# Antibody Fv variants against a Dyadobacter DUF2158 domain-containing protein

Target, the DUF2158 domain-containing protein (residues written without a prefix): MDTLKFMKGDWVKEKGNDQLMQVDDYQIVETVVCPGGSASLPVTKRVFSGKVWCTWVNENKAVITQPFWEDDLEPASYRQESVRAYPSLNHTH

Starting Fv (heavy chain H: and light chain L:, each numbered sequentially): VH: QVQLVQSGAEVKKPGSSVKVSCKASGGTAIRYWDHWVRQAPGQGLEYLGYIRSESGYINYNEKFKGRVTITADKSTSTAYMELSSLRSEDTAVYYCAREELVLGGDYYDYWGQGTMVTVSS VL: DVVMTQSPLSLPVTLGQPASISCRSSQSLLHGGGQEALYWFQQRPGQSPRRLIYKASNRDSGVPDRFSGSGSGTDFTLKISRVEAEDVGVYYCMQDYGKPPTFGQGTKLEIK

Predicted structure:
């Protein structure tokens, strides 16, 4: 909950889905909060939305970037022979 | 290998704007972040923001919110950083840097030569 | 913002001797996957910065093996096993866990 699960460049997939994706960044949103014990004026702050931006290439070679709930993602590995949609360097690492 | 070539040095008056360009050549990667970092004379490094290649997603350092604008032109392989309402403390060398992703989550790091922006009356 | 504190800020070293630079963050940089969002950069005089180490301990391509990074959580170290004349410059740590990414103050390495 307080620890970010993924880093930029991590390979991930949605639980129950085989589409291999890469993490871009955490989605930050602005929200309005009312300080409880002081001035009545609301303030805006930036918070992690709970979602992570992920990118993949679909069957039509279009690059797709969409946000996913962090809790719906699980780690995946390039060593799985599932995706060659990104510019590839021949690495086994 | 990617090369990043930035626009030339600029001298600006307080209250004006500057737009620094960063042209990439030699690369074929489609997945990268173009970052902007500055360095005041004799000082350390300060982060400004980035733009993501595919989505065009932009993240700004909140310190510069409202003054910095980062854009990219895919057709010319050029990223831009514009800083408005210039002050003398904005005098710095401005760098672009490209972070490219590779299979397995590793990255490569490329830097432009820097653009000196001097703000004086 | 996450504050990055480097020590020492000035580091005179005799050629061929080891050098060690410390970096401390105001919060943990550890991700749930076990990697740290900690990076080391070198800036030689009159040049642009260059990344040496990514994710705390991984050397970038073309970086000599006399450079190594270590540490975890909030405490990190860059070591140079045998300082060479070309190592003169300023070294920066950077975190990319909190927003925005932030740098340490820099450590100026000089040959004495």
């Amino acid at each position: 909950m307080d620890t970010l699960k993924f880093m930029k460049g991590d390979w991930v997939k949605e639980k129950g889905n085989d589409q291999l994706m890469q993490v871009d960044d955490y989605q930050i949103v602005e929200t309005v909060v009312c300080p409880g014990g002081s001035a009545s004026l609301p303030v805006t702050k930036r918070v992690f939305s709970g979602k992570v931006w992920c990118t993949w290439v679909n069957e039509n070679k279009a690059v797709i970037t969409q946000p996913f709930w962090e809790d719906d993602l699980e780690p995946a590995s390039y060593r799985q022979e599932s995706v060659r949609a990104y510019p590839s360097l021949n690495h086994t690492h | 290998q990617v090369q990043l070539v930035q626009s030339g040095a600029e001298v600006k008056k307080p209250g004006s704007s500057v737009k620094v360009s960063c042209k990439a050549s030699g690369g074929t990667a489609i997945r990268y972040w173009d970052h902007w970092v500055r360095q005041a004379p004799g000082q350390g490094l300060e982060y400004l923001g980035y733009i993501r290649s595919e989505s065009g997603y932009i993240n700004y350092n909140e310190k510069f919110k409202g003054r910095v604008t980062i854009t990219a032109d895919k057709s010319t392989s050029t990223a831009y950083m514009e800083l408005s309402s210039l002050r003398s403390e904005d005098t710095a060398v401005y760098y672009c840097a490209r972070e490219e992703l590779v299979l397995g989550g590793d990255y490569y790091d490329y830097w432009g030569q820097g653009t000196m922006v001097t703000v004086s009356s | 913002d996450v504050v990055m504190t480097q020590s020492p800020l000035s580091l005179p070293v005799t050629l061929g001797q080891p050098a060690s630079i410390s970096c401390r963050s105001s919060q943990s940089l550890l991700h749930g996957g076990g990697q740290e969002a900690l990076y080391w950069f070198q800036q030689r005089p009159g040049q642009s910065p260059r990344r040496l180490i990514y994710k705390a301990s991984n050397r970038d391509s073309g970086v000599p093996d006399r450079f190594s990074g270590s540490g975890s959580g909030t405490d990190f170290t860059l070591k140079i096993s045998r300082v060479e004349a070309e190592d003169v410059g300023v070294y920066y740590c950077m975190q990319d866990y909190g927003k925005p990414p932030t740098f340490g103050q820099g450590t100026k390495l000089e040959i004495k």

All structures and binding effects described here are computed, not measured.

## Round 1: H:E99W and H:G104V

With H:E99W and H:G104V, predicted binding is about the same, so the starting design remains the reference. H:Glu99 forms a salt bridge with target Lys8, whereas tryptophan finds no stable partner. H:Gly104 only grazes Trp11, while valine rests against Tyr78, and L:His31 gains a hydrogen bond to the Leu4 backbone. These gains may offset the lost charge pair.

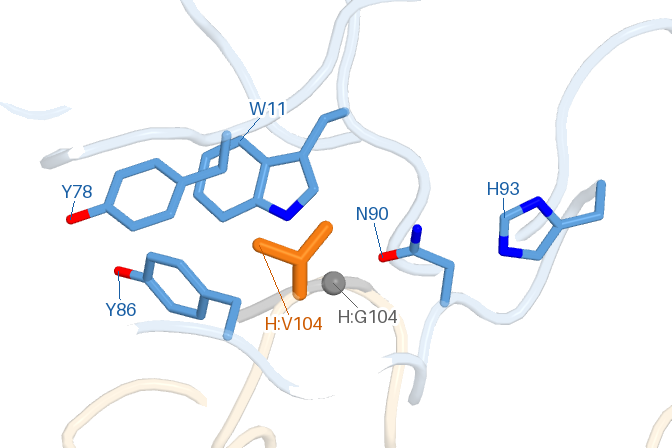
H:G104V near Trp11, Tyr78 and Tyr86, with the old side chain gray, the new one orange and target residues blue. Dashes in these pictures mark polar contacts in a single prediction; only those that persist from model to model count as bonds in the text.

## Round 2: H:W33L and H:L101R

The pair H:W33L and H:L101R underperforms badly in silico and is dropped. In the reference, H:Trp33 lies against Lys8 and Asp24, and H:Leu101 against Gly9. The variant cannot be placed reliably, so its contacts are unknown. Losing a broad aromatic face or adding positive charge near Lys8 could each be responsible.

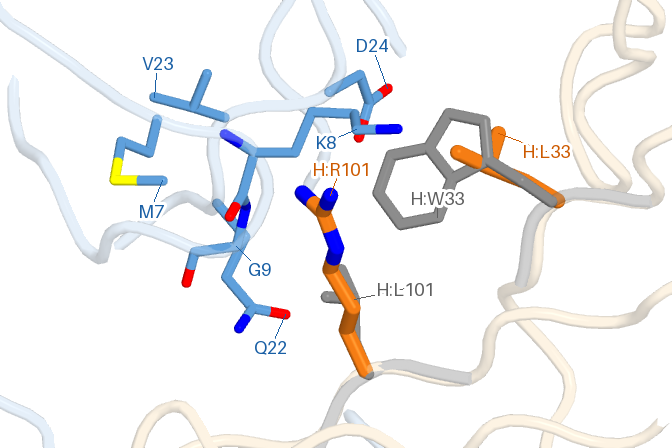
H:W33L and H:L101R overlaid on the reference pose, with Lys8, Gly9 and Asp24.

## Round 3: H:G105L

H:G105L is level with the reference by the score and is not kept. Neither glycine nor leucine holds a contact from this CDR-H3 position, so the added hydrophobic surface appears unused. The salt bridge between L:Asp96 and Lys8 disappears without evident cost.

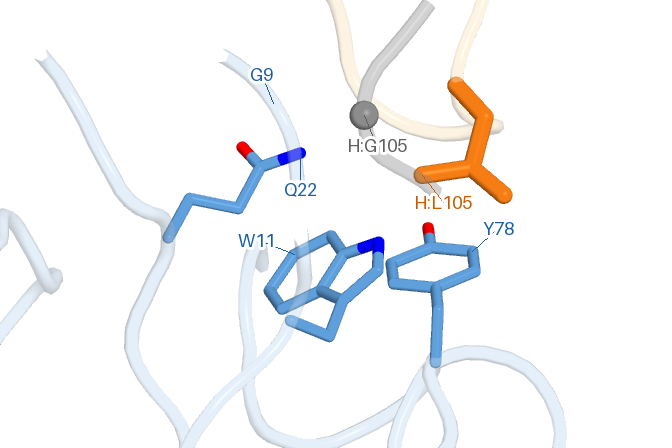
H:G105L with Gly9, Trp11 and Tyr78, the reference binder superposed on the variant's pose.

## Round 4: H:R31V and L:G33N

Together, H:R31V and L:G33N are expected to enhance affinity, and the variant becomes the reference. In CDR-H1, H:Arg31 touches and hydrogen-bonds Gln22; valine instead meets the Tyr86 side chain. In CDR-L1, L:Asn33 preserves glycine's backbone pairing with Lys5 and adds a hydrogen bond to Asp10, a natural partner for an amide donor. Either edit, or both, could supply the gain.

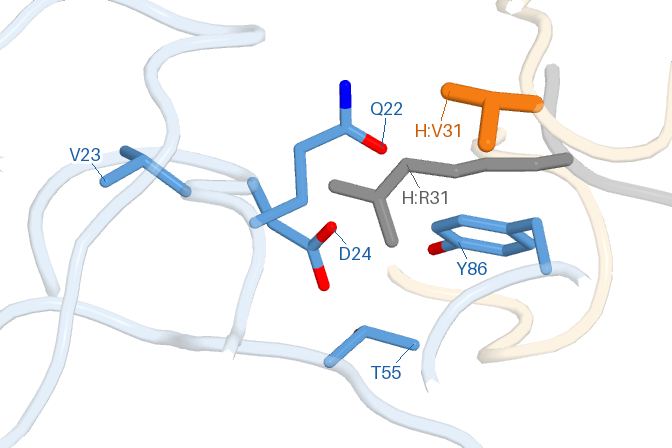
H:R31V with Gln22, Thr55 and Tyr86.

## Round 5: H:S55D

Predicted binding is weaker with H:S55D, and the reference stands. H:Ser55 in CDR-H2 brushes Thr65, but aspartate makes no lasting contact, and H:Leu101 also leaves Gly9. A carboxylate is costly to desolvate and probably suits the surface around Trp53 and Thr65 poorly.

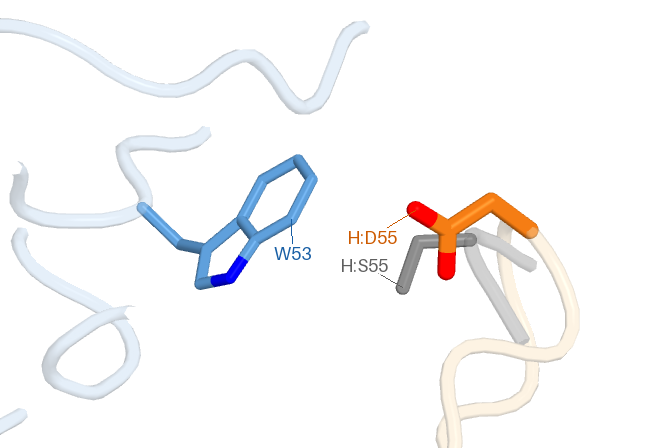
H:S55D near Trp53, the reference binder superposed on the variant's pose.

## Round 6: H:Y57E and L:Y97Q

Combining H:Y57E with L:Y97Q gives a variant far inferior by the score, and neither is kept. H:Tyr57 normally leans on Trp53, while L:Tyr97 in CDR-L3 touches Leu4 and hydrogen-bonds its backbone. No dependable pose emerges for the variant. Flexible polar side chains probably replace these rings poorly, though the two losses cannot be separated.

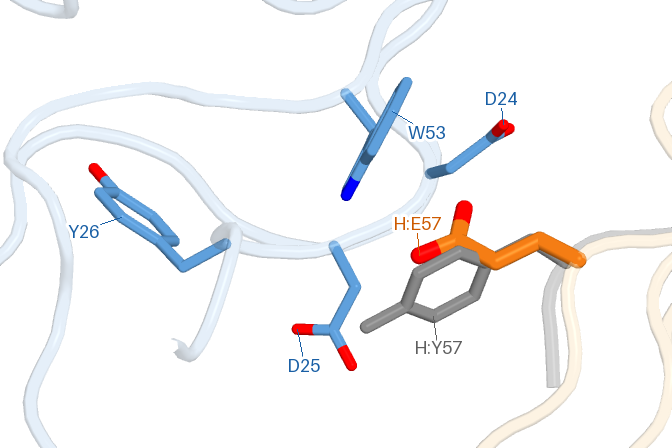
H:Y57E overlaid on the reference pose, with Asp25, Tyr26 and Trp53.

## Round 7: L:H31S and L:K99R

L:H31S with L:K99R is expected to reduce affinity sharply, leaving the reference unchanged. L:His31 sits against Leu4 and Met7 and hydrogen-bonds the Phe6 backbone; the smaller serine retains only Met7. L:Arg99 preserves lysine's salt bridge to Asp25 but loses its contact with Ile28. Since the charge pair survives, lost packing and the missing hydrogen bond are the likelier causes.

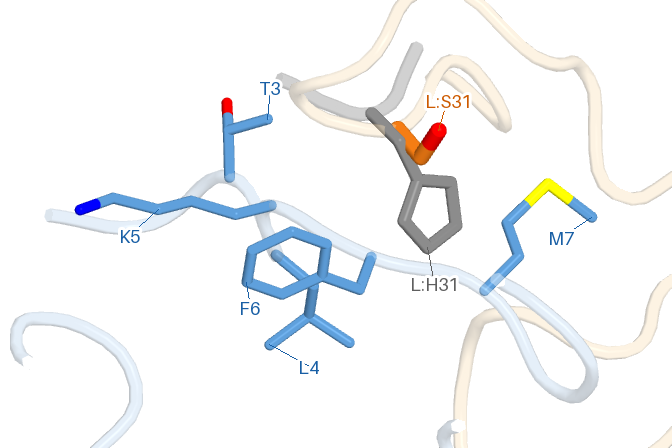
L:H31S beside the target segment from Thr3 to Met7.

## Round 8: H:Y107F and L:E36N

The variant carrying H:Y107F and L:E36N outperforms the reference in silico and replaces it. H:Tyr107 only skims Lys8 and Gly9 in the outgoing reference, whereas phenylalanine settles against both. L:Asn36, like the glutamate before it, hardly reaches Met7. Elsewhere, H:Trp33 gains a hydrogen bond to Asp24 and H:Glu99 packs against Lys8, while H:Leu101 loses Gly9. Removing the hydroxyl may let the ring sit closer, but removing the light-chain charge could also matter.

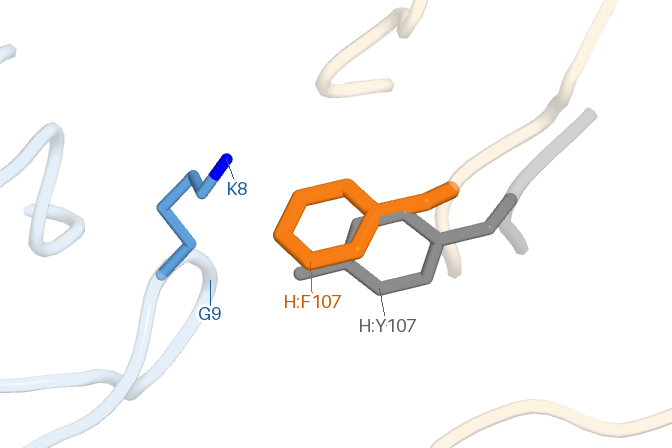
H:Y107F with Lys8 and Gly9, the earlier binder superposed on the variant's pose.

## Round 9: H:S55I

H:S55I alone makes predicted binding stronger and joins the reference. Serine has no persistent contact at this stage; isoleucine lies against Trp53 and Thr65. The pose shifts, bringing H:Tyr50 and H:Tyr57 against Asp25 and moving the H:Trp33 hydrogen bond from Asp24 to Asp25. Packing of H:Arg52 with Asp24 and H:Leu101 with Gln22 is lost. Alongside the aspartate result, this suggests a preference for a nonpolar side chain that can cover the indole and the neighboring threonine.

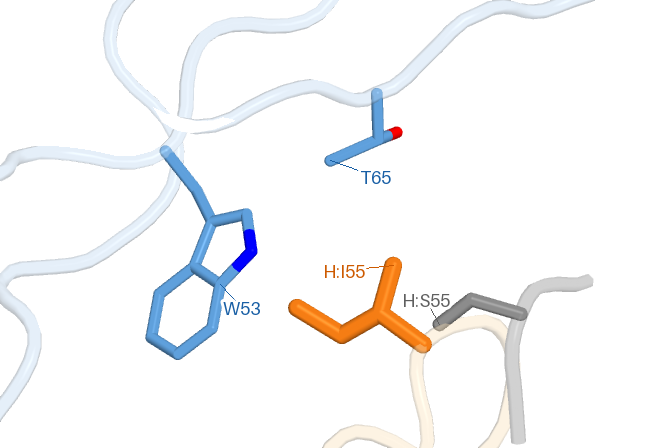
H:S55I with Trp53 and Thr65.

## Round 10: H:N59Y and L:A37Y

By the score, H:N59Y plus L:A37Y is greatly inferior, and both are set aside. H:Asn59 hydrogen-bonds Arg46, whereas tyrosine there holds no contact. L:Tyr37 turns alanine's marginal touch on Met7 into real packing and hydrogen-bonds Asp10. However, the binder moves: despite a new bond from the H:Ile58 backbone to Arg46, H:Glu62 loses its salt bridge to that arginine, and H:Tyr57 its bond to the Tyr26 backbone. The added bulk may buy local contacts at the expense of overall fit.

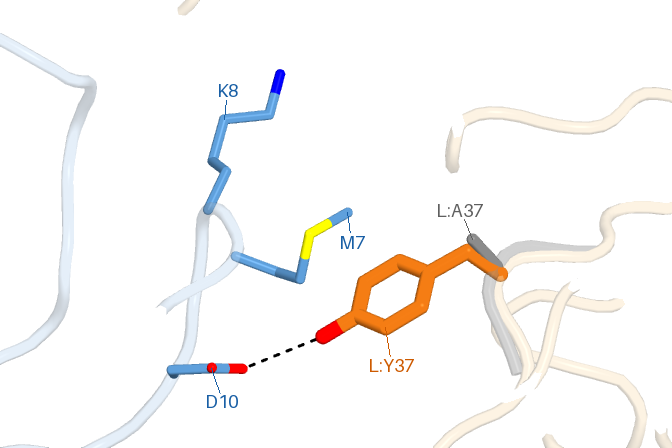
L:A37Y with Met7, Lys8 and Asp10, the reference binder superposed on the variant's pose.

## Round 11: L:H31F and L:K55I

L:H31F and L:K55I together underperform in silico and are not adopted. Phenylalanine keeps histidine's packing with Leu4, Phe6 and Met7, and isoleucine in CDR-L2 keeps lysine's with Met7. Neither side chain can hydrogen-bond, so their respective links to the Phe6 and Lys8 backbones vanish. In the shifted pose, H:Arg52 gains bonds to Thr55 and Thr65, while H:Trp33 and H:Tyr57 lose theirs to Asp25 and Tyr26. Packing alone seems insufficient along this stretch of target backbone.

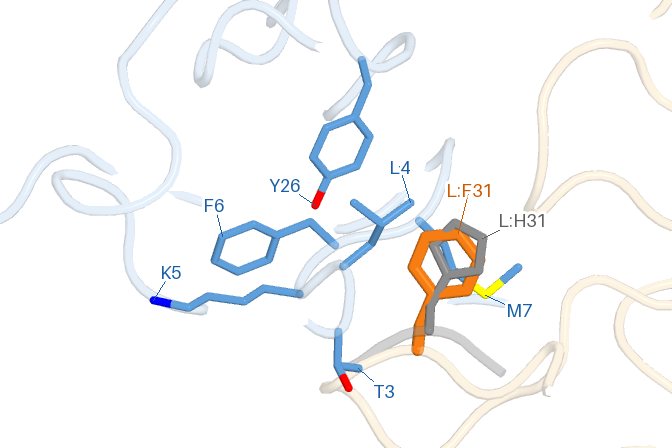
L:H31F with Leu4, Phe6, Met7 and Tyr26.

## Round 12: H:W33D and H:E99G

Predicted binding is much weaker after H:W33D and H:E99G, so the reference holds. H:Trp33 covers Lys8 and Asp24 and hydrogen-bonds Asp25. Aspartate forms a salt bridge with Lys8 but brings negative charge close to Asp24, while glycine abandons the packing and salt bridge of H:Glu99 with Lys8. The pose moves, and H:Ile55 leaves Trp53. Round 1 tolerates losing H:Glu99, which hints at H:W33D as the larger problem without isolating it.

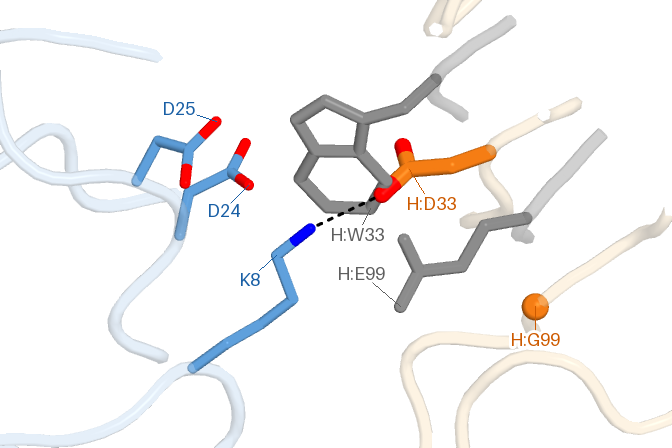
H:W33D and H:E99G with Lys8, Asp24 and Asp25.

## Round 13: H:W33Y and L:H31P

Pairing H:W33Y with L:H31P is expected to reduce affinity greatly, and the pair is dropped. Tyrosine still covers Lys8 and Asp24 but hydrogen-bonds Asp24 instead of Asp25, and H:Tyr50 and H:Tyr57 no longer pack against Asp25. Proline retains only Met7, giving up histidine's contacts with Leu4 and Phe6, including the backbone hydrogen bond. Its rigid ring may also strain CDR-L1.

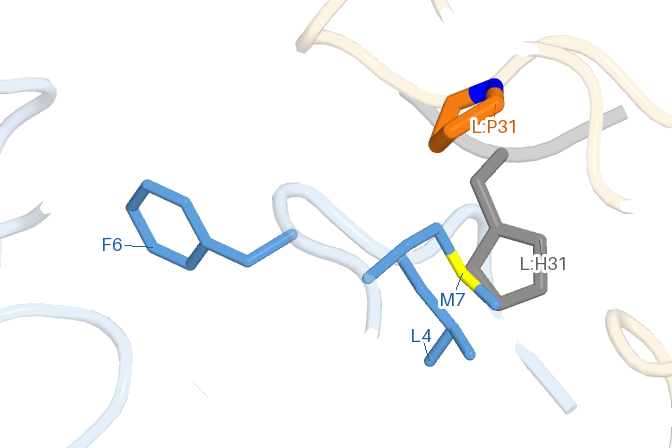
L:H31P with Leu4, Phe6 and Met7.

## Round 14: H:W33Y and L:H31V

H:W33Y with L:H31V is inferior by the score, and the reference stays. H:Tyr33 behaves as before, again with lost packing around Asp25. Valine contacts the whole stretch from Leu4 to Met7 but cannot supply histidine's hydrogen bond. Because both rounds share H:W33Y, the milder loss here favors valine over proline, plausibly through fuller packing. The cost of H:W33Y itself remains unresolved.

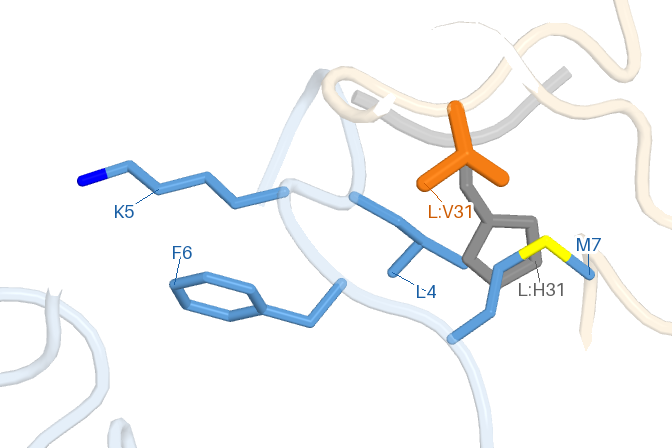
L:H31V with Leu4, Lys5, Phe6 and Met7.

## Round 15: L:L30V and L:A37I

In silico, L:L30V with L:A37I underperforms by a wide margin and is not retained. Valine loses leucine's faint contact with Thr3, while isoleucine presses on Met7, which alanine scarcely reaches. The pose shifts, breaking the backbone pairing of L:Gly32 with Leu4 and the salt bridge of H:Glu62 with Arg46. As in round 10, enlarging L:Ala37 may displace the binder, although L:Leu30 could also support the loop's shape.

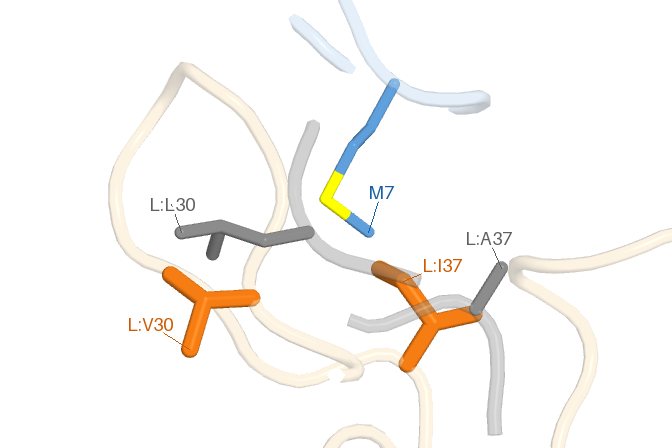
L:A37I and L:L30V with Met7.

## Round 16: H:F107Y and L:Y97L

With H:F107Y and L:Y97L, predicted binding is far weaker, and neither edit is carried forward. The restored H:Tyr107 trades packing against Lys8 for a hydrogen bond to its backbone. L:Leu97 loses both of tyrosine's interactions with Leu4. L:Gly32 also releases Leu4, and H:Glu62 parts from Arg46. A loosened hold on the target's N-terminal segment is a plausible cause, though the reversion may contribute.

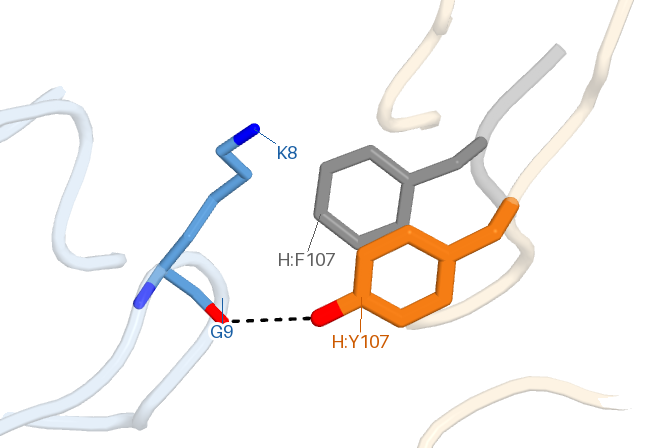
H:F107Y with Lys8 and Gly9.

## The design with H:R31V, H:S55I, H:Y107F, L:G33N and L:E36N

The best design overall is the reference from round 9, far superior to the start by the score, with a moderately confident predicted interface.

Its sequence: VH: QVQLVQSGAEVKKPGSSVKVSCKASGGTAIVYWDHWVRQAPGQGLEYLGYIRSEIGYINYNEKFKGRVTITADKSTSTAYMELSSLRSEDTAVYYCAREELVLGGDFYDYWGQGTMVTVSS VL: DVVMTQSPLSLPVTLGQPASISCRSSQSLLHGNGQNALYWFQQRPGQSPRRLIYKASNRDSGVPDRFSGSGSGTDFTLKISRVEAEDVGVYYCMQDYGKPPTFGQGTKLEIK

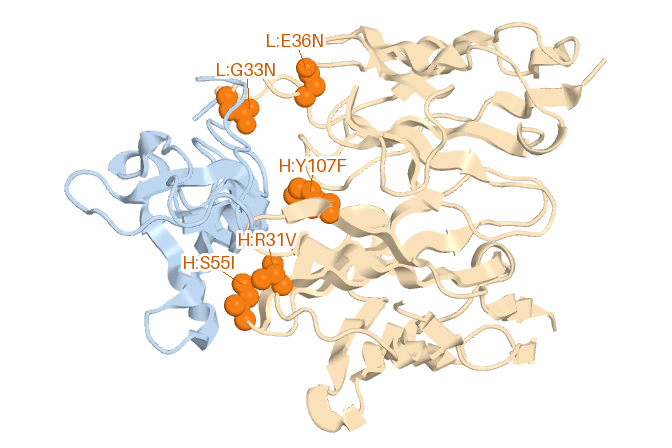
The whole final complex, with the target pale blue, the binder pale orange and side chains that differ from the start as orange spheres.

## What this target wants from a binder

Along Leu4 to Asp10, the predictions favor packing combined with hydrogen bonds, mostly to the target backbone. L:His31, L:Tyr97 and L:Lys55 provide both, while L:Gly32 and L:Asn33 pair backbone to backbone and the asparagine also reaches Asp10. Lys8 is flanked by the aromatic H:Trp33 and H:Phe107 and the acidic H:Glu99, whose salt bridge appears dispensable in at least one setting.

On the target's strands, the models favor a hydrophobic residue such as H:Ile55 against Trp53 and Thr65, the only gain traced to a single edit. They also favor hydrogen-bonding aromatics around Asp25: H:Trp33, H:Tyr50 and H:Tyr57. Complementary charges complete the interface, pairing H:Arg52 with Asp24, and the framework residues H:Glu62 and H:Lys65 with Arg46 and Glu30, though none of these three is edited.

The predictions argue against aspartate in place of H:Ile55, against replacing H:Trp33, H:Tyr57, L:His31 or L:Tyr97, and against enlarging L:Ala37. All but the first warning rest on paired edits. Added contacts are not favored in themselves, since several variants gain them while losing established hydrogen bonds and salt bridges elsewhere.